Mutating a minibinder against a Micromonospora HEAT repeat protein

The target is a HEAT repeat domain-containing protein from Micromonospora.

Target sequence: MSTRRSYYEPAPATHATATAALAAGDIDTLTDAMVGLALHDADWRWCQDFYLRVLDHPEEDVRATAAICLGHLARIHHQLDTDRVLPALRARLRDPEVGGTVEDAIADIEQFLAIPPGATQG

Starting binder sequence: KRLVEYRYGDITIKATRADIYNFQSDTGGFVEYLRALKRGDKSALELFNHYKKRIEKFLKRNPEFRAVFEKIVAEQ

Structure prediction before any mutation:
């Protein structure tokens, strides 16, 4: 019976796969690897830094996936450098292509790290 | 707007990769905390409501995913 596909279990990925896909401009491999890392990689600091680096990528799918994955890190690890991550996400709330996804990622971070909504607004 | 094919069982839709990942994330959270509530873990209620609101907002903006969501929920 092969109908037991998990909609929530992307394959594990490596730092090397994500780095190579970014350099090659291979958007499909890159975004799949980013999600796999967020869900499976124990090194949340490496993942966080990678997602922050690609938050300004020219492709909207990459920027949106980076925001999604930052939310995943908060959900899975209950750790994040919020002083770096929240300002970076807030700077992109008005991006017409990804602002809604960014808003959702901020909500996840605030929820899973027990940060009162808007607590880090300047 | 790069659309790719997303399949779940016998349902096929076209969407961006980011919308597919959002859908999977929102649905995954919804199902995880629904299962926790079914097991009697009342502490899951806040997170269940968080993801319930999230997925309903997503489905309003992306109605093509509704059939997939309903199928996933029916399997729970």
């Amino acid at each position: 019976m092969s109908t037991r596909r998990s909609y929530y279990e992307p394959a594990p990925a490596t730092h090397a796969t994500a780095t190579a896909a970014l350099a090659a401009g291979d958007i499909d491999t890159l975004t799949d690897a980013m999600v796999g890392l967020a869900l499976h990689d124990a090194d949340w600091r490496w993942c966080q830094d990678f997602y922050l680096r690609v938050l300004d990528h020219p492709e909207e799918d990459v920027r949106a996936t980076a925001a999604i994955c930052l939310g995943h890190l908060a959900r899975i690890h209950h750790q994040l450098d919020t002083d770096r991550v929240l300002p970076a996400l807030r700077a992109r709330l008005r991006d017409p292509e990804v602002g809604g996804t960014v808003e959702d990622a901020i909500a996840d971070i605030e929820q899973f790290l027990a940060i009162p909504p808007g607590a880090t607004q300047g | 707007k790069r659309l790719v094919e997303y399949r779940y069982g016998d349902i096929t839709i076209k969407a961006t990769r980011a919308d597919i990942y959002n859908f999977q994330s929102d649905t995954g959270g919804f199902v995880e905390y629904l299962r926790a509530l079914k097991r009697g873990d009342k502490s899951a209620l806040e997170l269940f409501n968080h993801y319930k609101k999230r997925i309903e907002k997503f489905l309003k903006r992306n109605p093509e995913f509704r059939a997939v969501f309903e199928k996933i929920v029916a399997e729970q």

Nothing here is measured: every structure and every outcome is a computed prediction.

Round 1. We begin with Arg2→Tyr and Gly28→Lys in the binder, and predicted affinity is lower than at the start. Arg2, in the opening loop, forms a salt bridge with target Asp28, which tyrosine only grazes. Lys28, on the first helix, hardly reaches target Glu9. The lost charge pair may matter, though either mutation could be responsible.

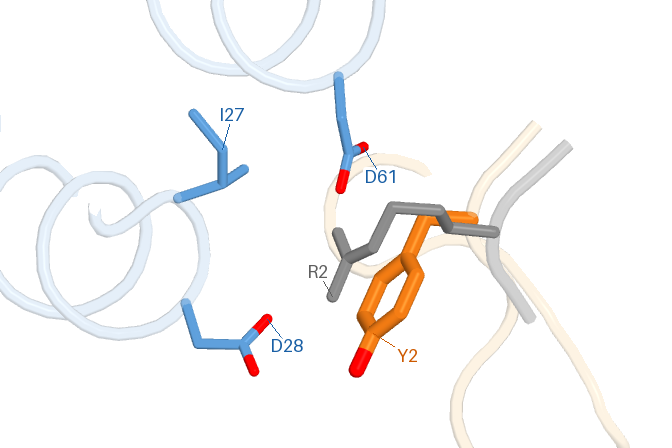
Arg2→Tyr near target Ile27, Asp28 and Asp61, with the old side chain gray, the new one orange and target residues blue. Dashes in these pictures mark polar contacts in a single prediction; the description keeps to bonds found in a majority of the models.

Round 2. The starting design remains our incumbent, the best so far, and Tyr51→Leu on its second helix is strongly disfavored by the calculation. Both side chains rest against target Phe112, so the contacts offer no clear explanation. Perhaps an aromatic ring fits there better.

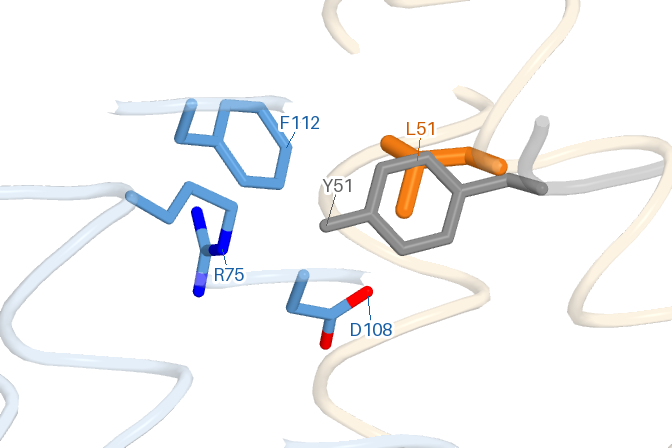
Tyr51→Leu with target Arg75, Asp108 and Phe112.

Round 3. With Tyr21→Arg, on the first helix, the design is predicted to bind much worse. Tyrosine hydrogen-bonds to target Thr31 and Asp32 and lies against Thr31, Val35 and Thr65. Arginine makes a salt bridge with target Asp32 but leaves Val35 and Thr65, while binder Arg17 loses its own bridge to Asp32. The new charge seems to compete with an existing one.

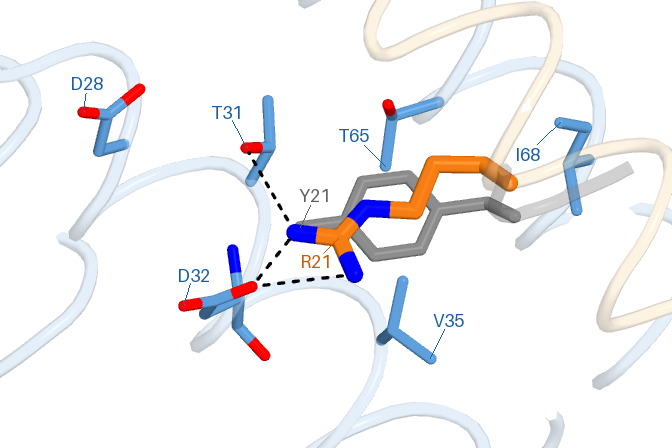
Tyr21→Arg among target Thr31, Asp32, Val35 and Thr65.

Round 4. Ala18→Lys and Thr27→Ile, both on the first helix, lower predicted affinity. Lysine presses against target Ala64, which alanine only brushes, and position 27 stays against target Tyr7. Binder Tyr21 loses touch with target Thr65, possibly through crowding, but we cannot separate the mutations.

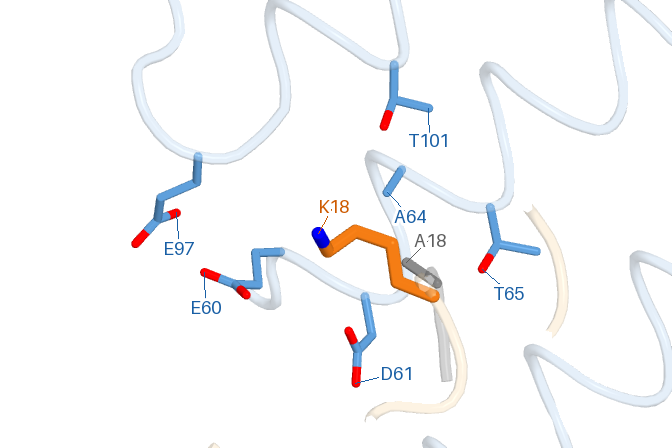
Ala18→Lys near target Asp61, Ala64 and Thr65.

Round 5. Ser25→Ile with Leu47→Gln is heavily disfavored by the calculation. On the first helix, isoleucine meets target His72 more closely than serine does. On the second, glutamine keeps leucine's contact with target Phe112 but gives up Gln111. A polar amide may suit that patch poorly, or the bulk at 25 may disturb binder Gln24, which loses its hydrogen bond to the target backbone.

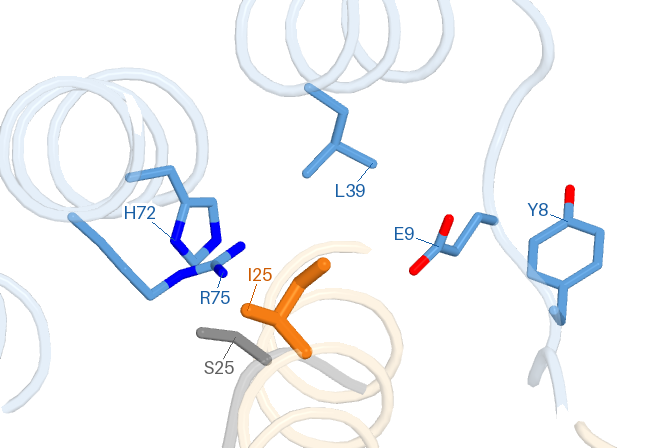
Ser25→Ile beside target Tyr8, His72 and Arg75.

Round 6. Arg7→Phe with Asn22→Glu is predicted to bind better, and this becomes the incumbent. On the first helix, glutamate keeps asparagine's contact with target Ile68 and adds packing and a hydrogen bond with Thr101, despite the like charge of Asp104 nearby. On the first strand, Arg7 has no lasting partner, and phenylalanine only skims target Arg4, Arg5 and Tyr7. The gain belongs to the pair, since neither is tested alone.

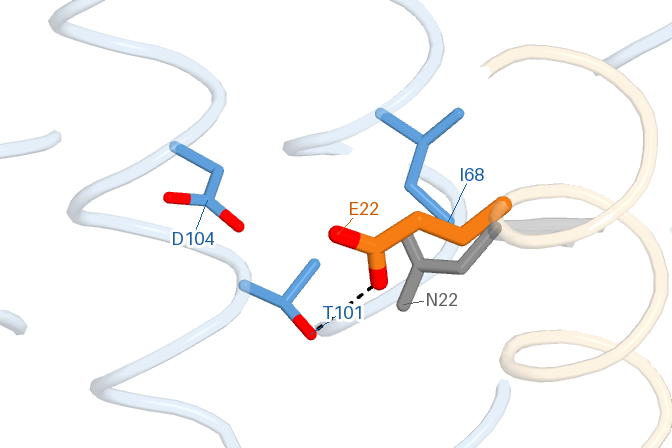
Asn22→Glu with target Ile68, Thr101 and Asp104.

Round 7. Arg17→Lys, on the first helix, leaves predicted affinity about the same and is not kept. Lysine preserves the salt bridges to target Asp28 and Asp32, suggesting that positive charge is the main requirement here. Binder Tyr21 lets go of target Thr31 at no evident cost.

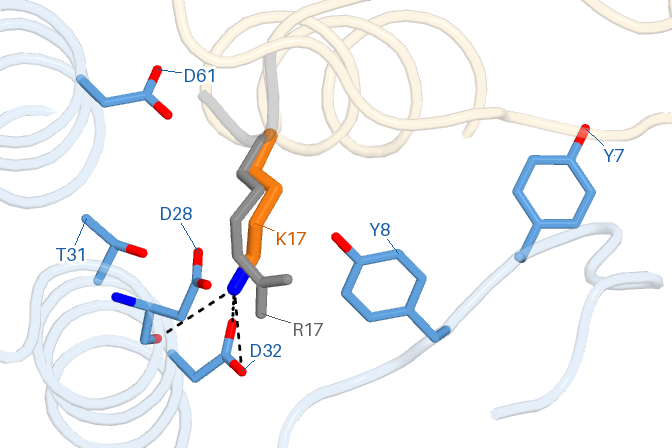
Arg17→Lys near target Asp28, Thr31 and Asp32.

Round 8. For Glu46→Tyr with Leu47→Tyr, on the second helix, predicted affinity is far lower. Position 46 trades a hydrogen bond to target Gln111 for packing. Tyr47 loses leucine's contact with target Phe112 and scarcely reaches Gln111. As in round 5, replacing Leu47 accompanies a large loss, but again a second mutation clouds the cause.

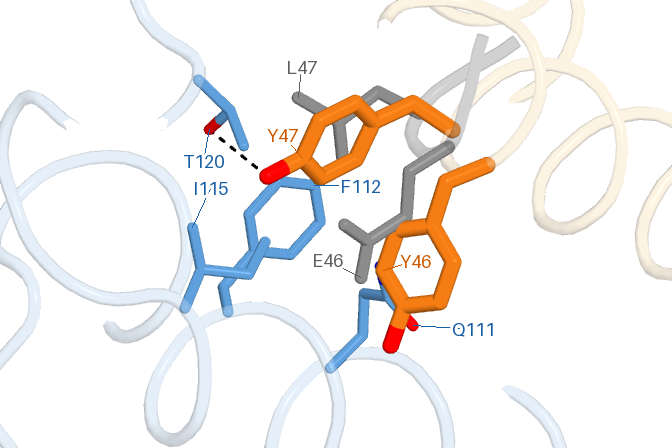
Glu46→Tyr and Leu47→Tyr beside target Gln111 and Phe112.

Round 9. Next comes Tyr21→Leu, which the calculation strongly disfavors. Leucine touches target Val35 and Ile68, but it lacks tyrosine's hydrogen bonds to Thr31 and Asp32 and its reach to Pro10 and Thr65. In this incumbent, a ring with a hydroxyl seems to suit the partly polar surface.

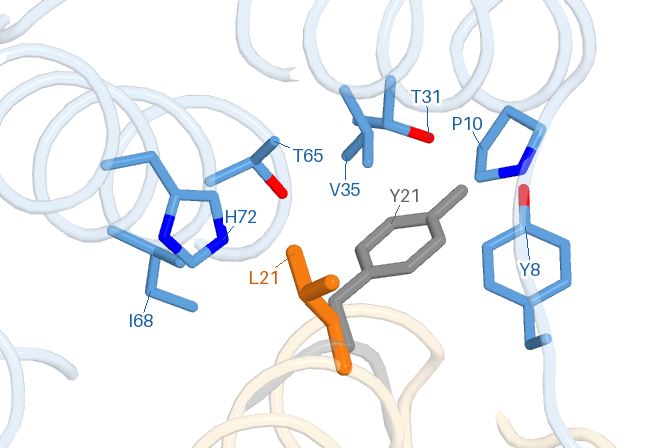
Tyr21→Leu among target Pro10, Thr31, Val35 and Ile68.

Round 10. Lys57→Arg, on the second helix, raises predicted affinity and is carried forward. Lysine bridges to target Glu103 and Asp104, whereas arginine pairs with Asp104 alone, and binder Arg54 gives up its bridge to that residue. Farther away, binder Phe7 gains backbone hydrogen bonding with target Ser6, and binder Tyr8 settles against target Thr3. Arginine's flat, charged tip may fit the carboxylate better, or the wider rearrangement may help.

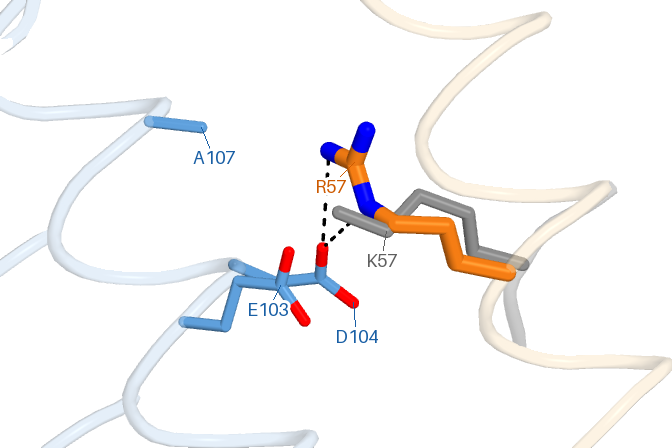
Lys57→Arg with target Glu103, Asp104 and Ala107.

Round 11. We try Tyr21→Leu on the new incumbent, and predicted affinity is essentially unchanged, so tyrosine stays. Leucine again touches target Val35 and Ile68. The tyrosine it replaces now hydrogen-bonds to target Asp32 but no longer to Thr31, so there may be less to lose. That explanation is incomplete, since round 7 sheds the Thr31 bond harmlessly. A mutation's effect can depend on the rest of the design.

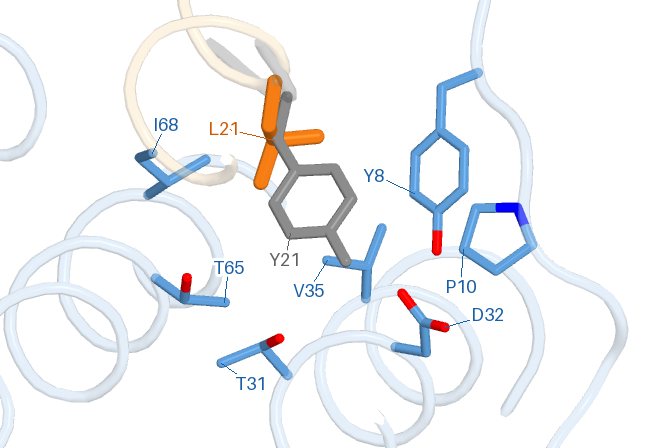
Tyr21→Leu among target Tyr8, Asp32, Val35 and Ile68.

Round 12. Arg17→Lys also returns, and it is predicted to bind about as well as the incumbent, which we keep. Either side chain bridges to target Asp28 and Asp32, again pointing to charge more than shape.

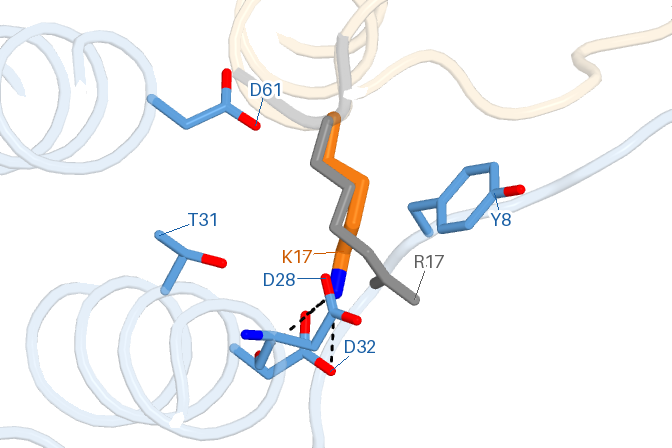
Arg17→Lys with target Asp28, Asp32 and Asp61.

Round 13. Arg61→His, on the second helix, is disfavored by the calculation. Arginine lies against target Gly100, hydrogen-bonds to its backbone and bridges to Asp104. Histidine, shorter and mostly neutral, holds no lasting contact. Binder Arg54 and Arg57 pick up salt bridges, apparently without making up the loss.

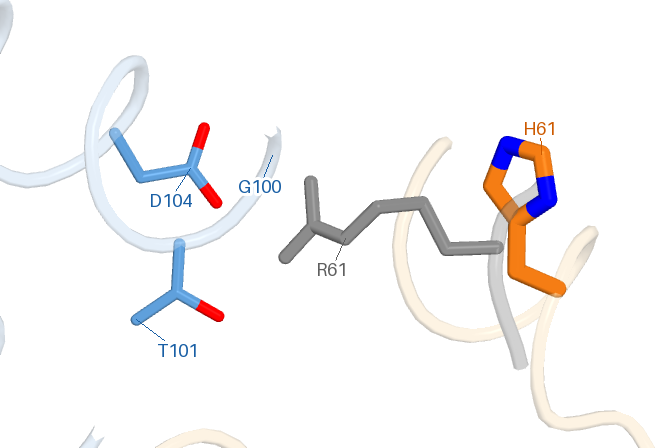
Arg61→His near target Gly100, Thr101 and Asp104.

Round 14. Tyr8→Trp with Ala18→Arg is predicted to bind far worse. On the binder's first strand, position 8 moves from target Thr3 and Arg5 to target Tyr7 and Tyr8. Arg18 reaches target Glu60, Ala64, Glu97 and Thr101, but alanine's backbone hydrogen bond to Asp61 disappears. The whole binder shifts, suggesting that the added bulk buys new contacts at the expense of overall fit.

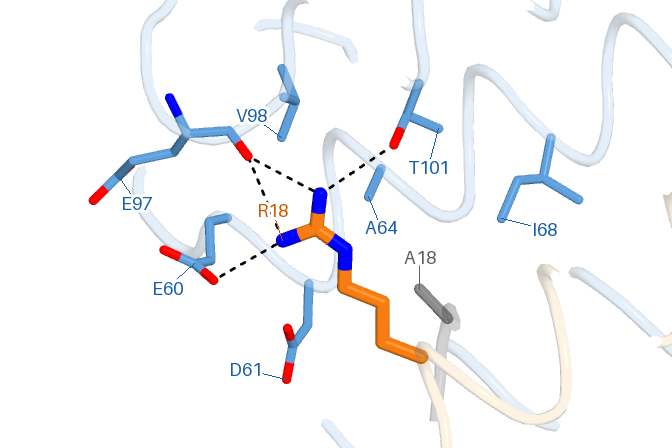
Ala18→Arg among target Glu60, Ala64, Glu97 and Thr101.

Round 15. Lys60→Gly makes no appreciable difference to predicted affinity, and the incumbent stands. Neither residue at this second-helix position steadily touches the target, which probably explains the tolerance.

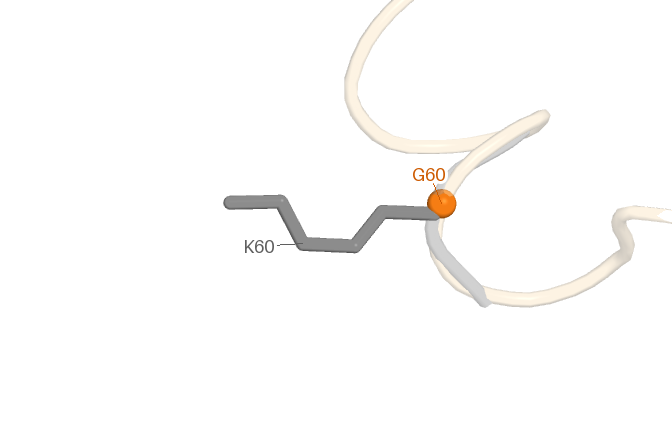
Lys60→Gly, with no target residue near enough to draw.

Round 16. With Arg57→Glu, predicted affinity falls sharply. The salt bridge to target Asp104 vanishes, and glutamate finds no stable partner. Lysine and arginine both pair with this acidic stretch, so a negative charge is probably repelled.

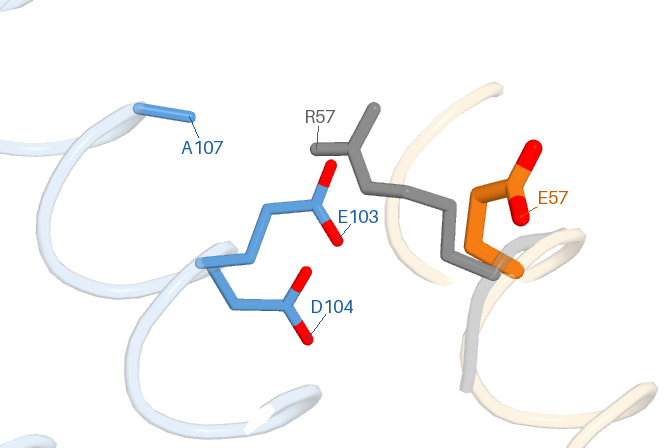
Arg57→Glu near target Glu103, Asp104 and Ala107.

The best design is the incumbent from round 10, carrying Arg7→Phe, Asn22→Glu and Lys57→Arg. It is predicted to bind far better than the start, and its interface is modelled with confidence.

Final binder sequence: KRLVEYFYGDITIKATRADIYEFQSDTGGFVEYLRALKRGDKSALELFNHYKKRIERFLKRNPEFRAVFEKIVAEQ

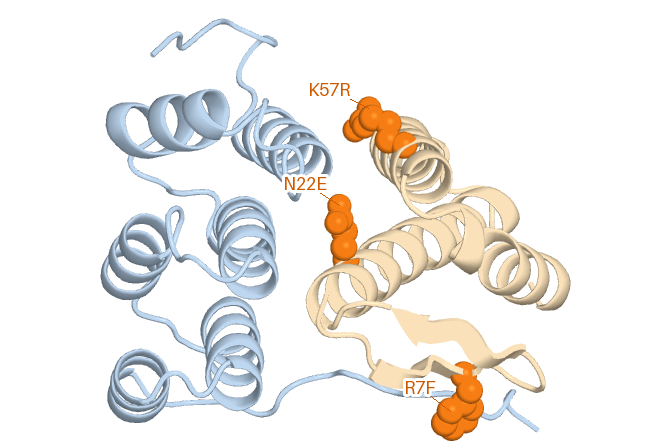
The final complex, with the target pale blue, the binder pale orange and the side chains from Arg7→Phe, Asn22→Glu and Lys57→Arg as orange spheres.

So what does this target want? The predictions favor positive side chains facing its acidic patches: arginine at binder positions 57 and 61 for target Asp104, and arginine or lysine at 17 for target Asp28 and Asp32. They favor binder Tyr51, and probably Leu47, against target Phe112. Tyrosine is the dependable choice at binder position 21, with leucine tolerated in only one background. Binder Phe7 and Glu22 are favored as a pair, lying against the target's N-terminal loop and its Thr101 respectively.

In the binder, the predictions argue against glutamate at 57, histidine at 61, arginine at 21 and leucine at 51. With less certainty, because those mutations come in pairs, they also favor keeping Arg2 and avoiding large side chains at 18 and 25.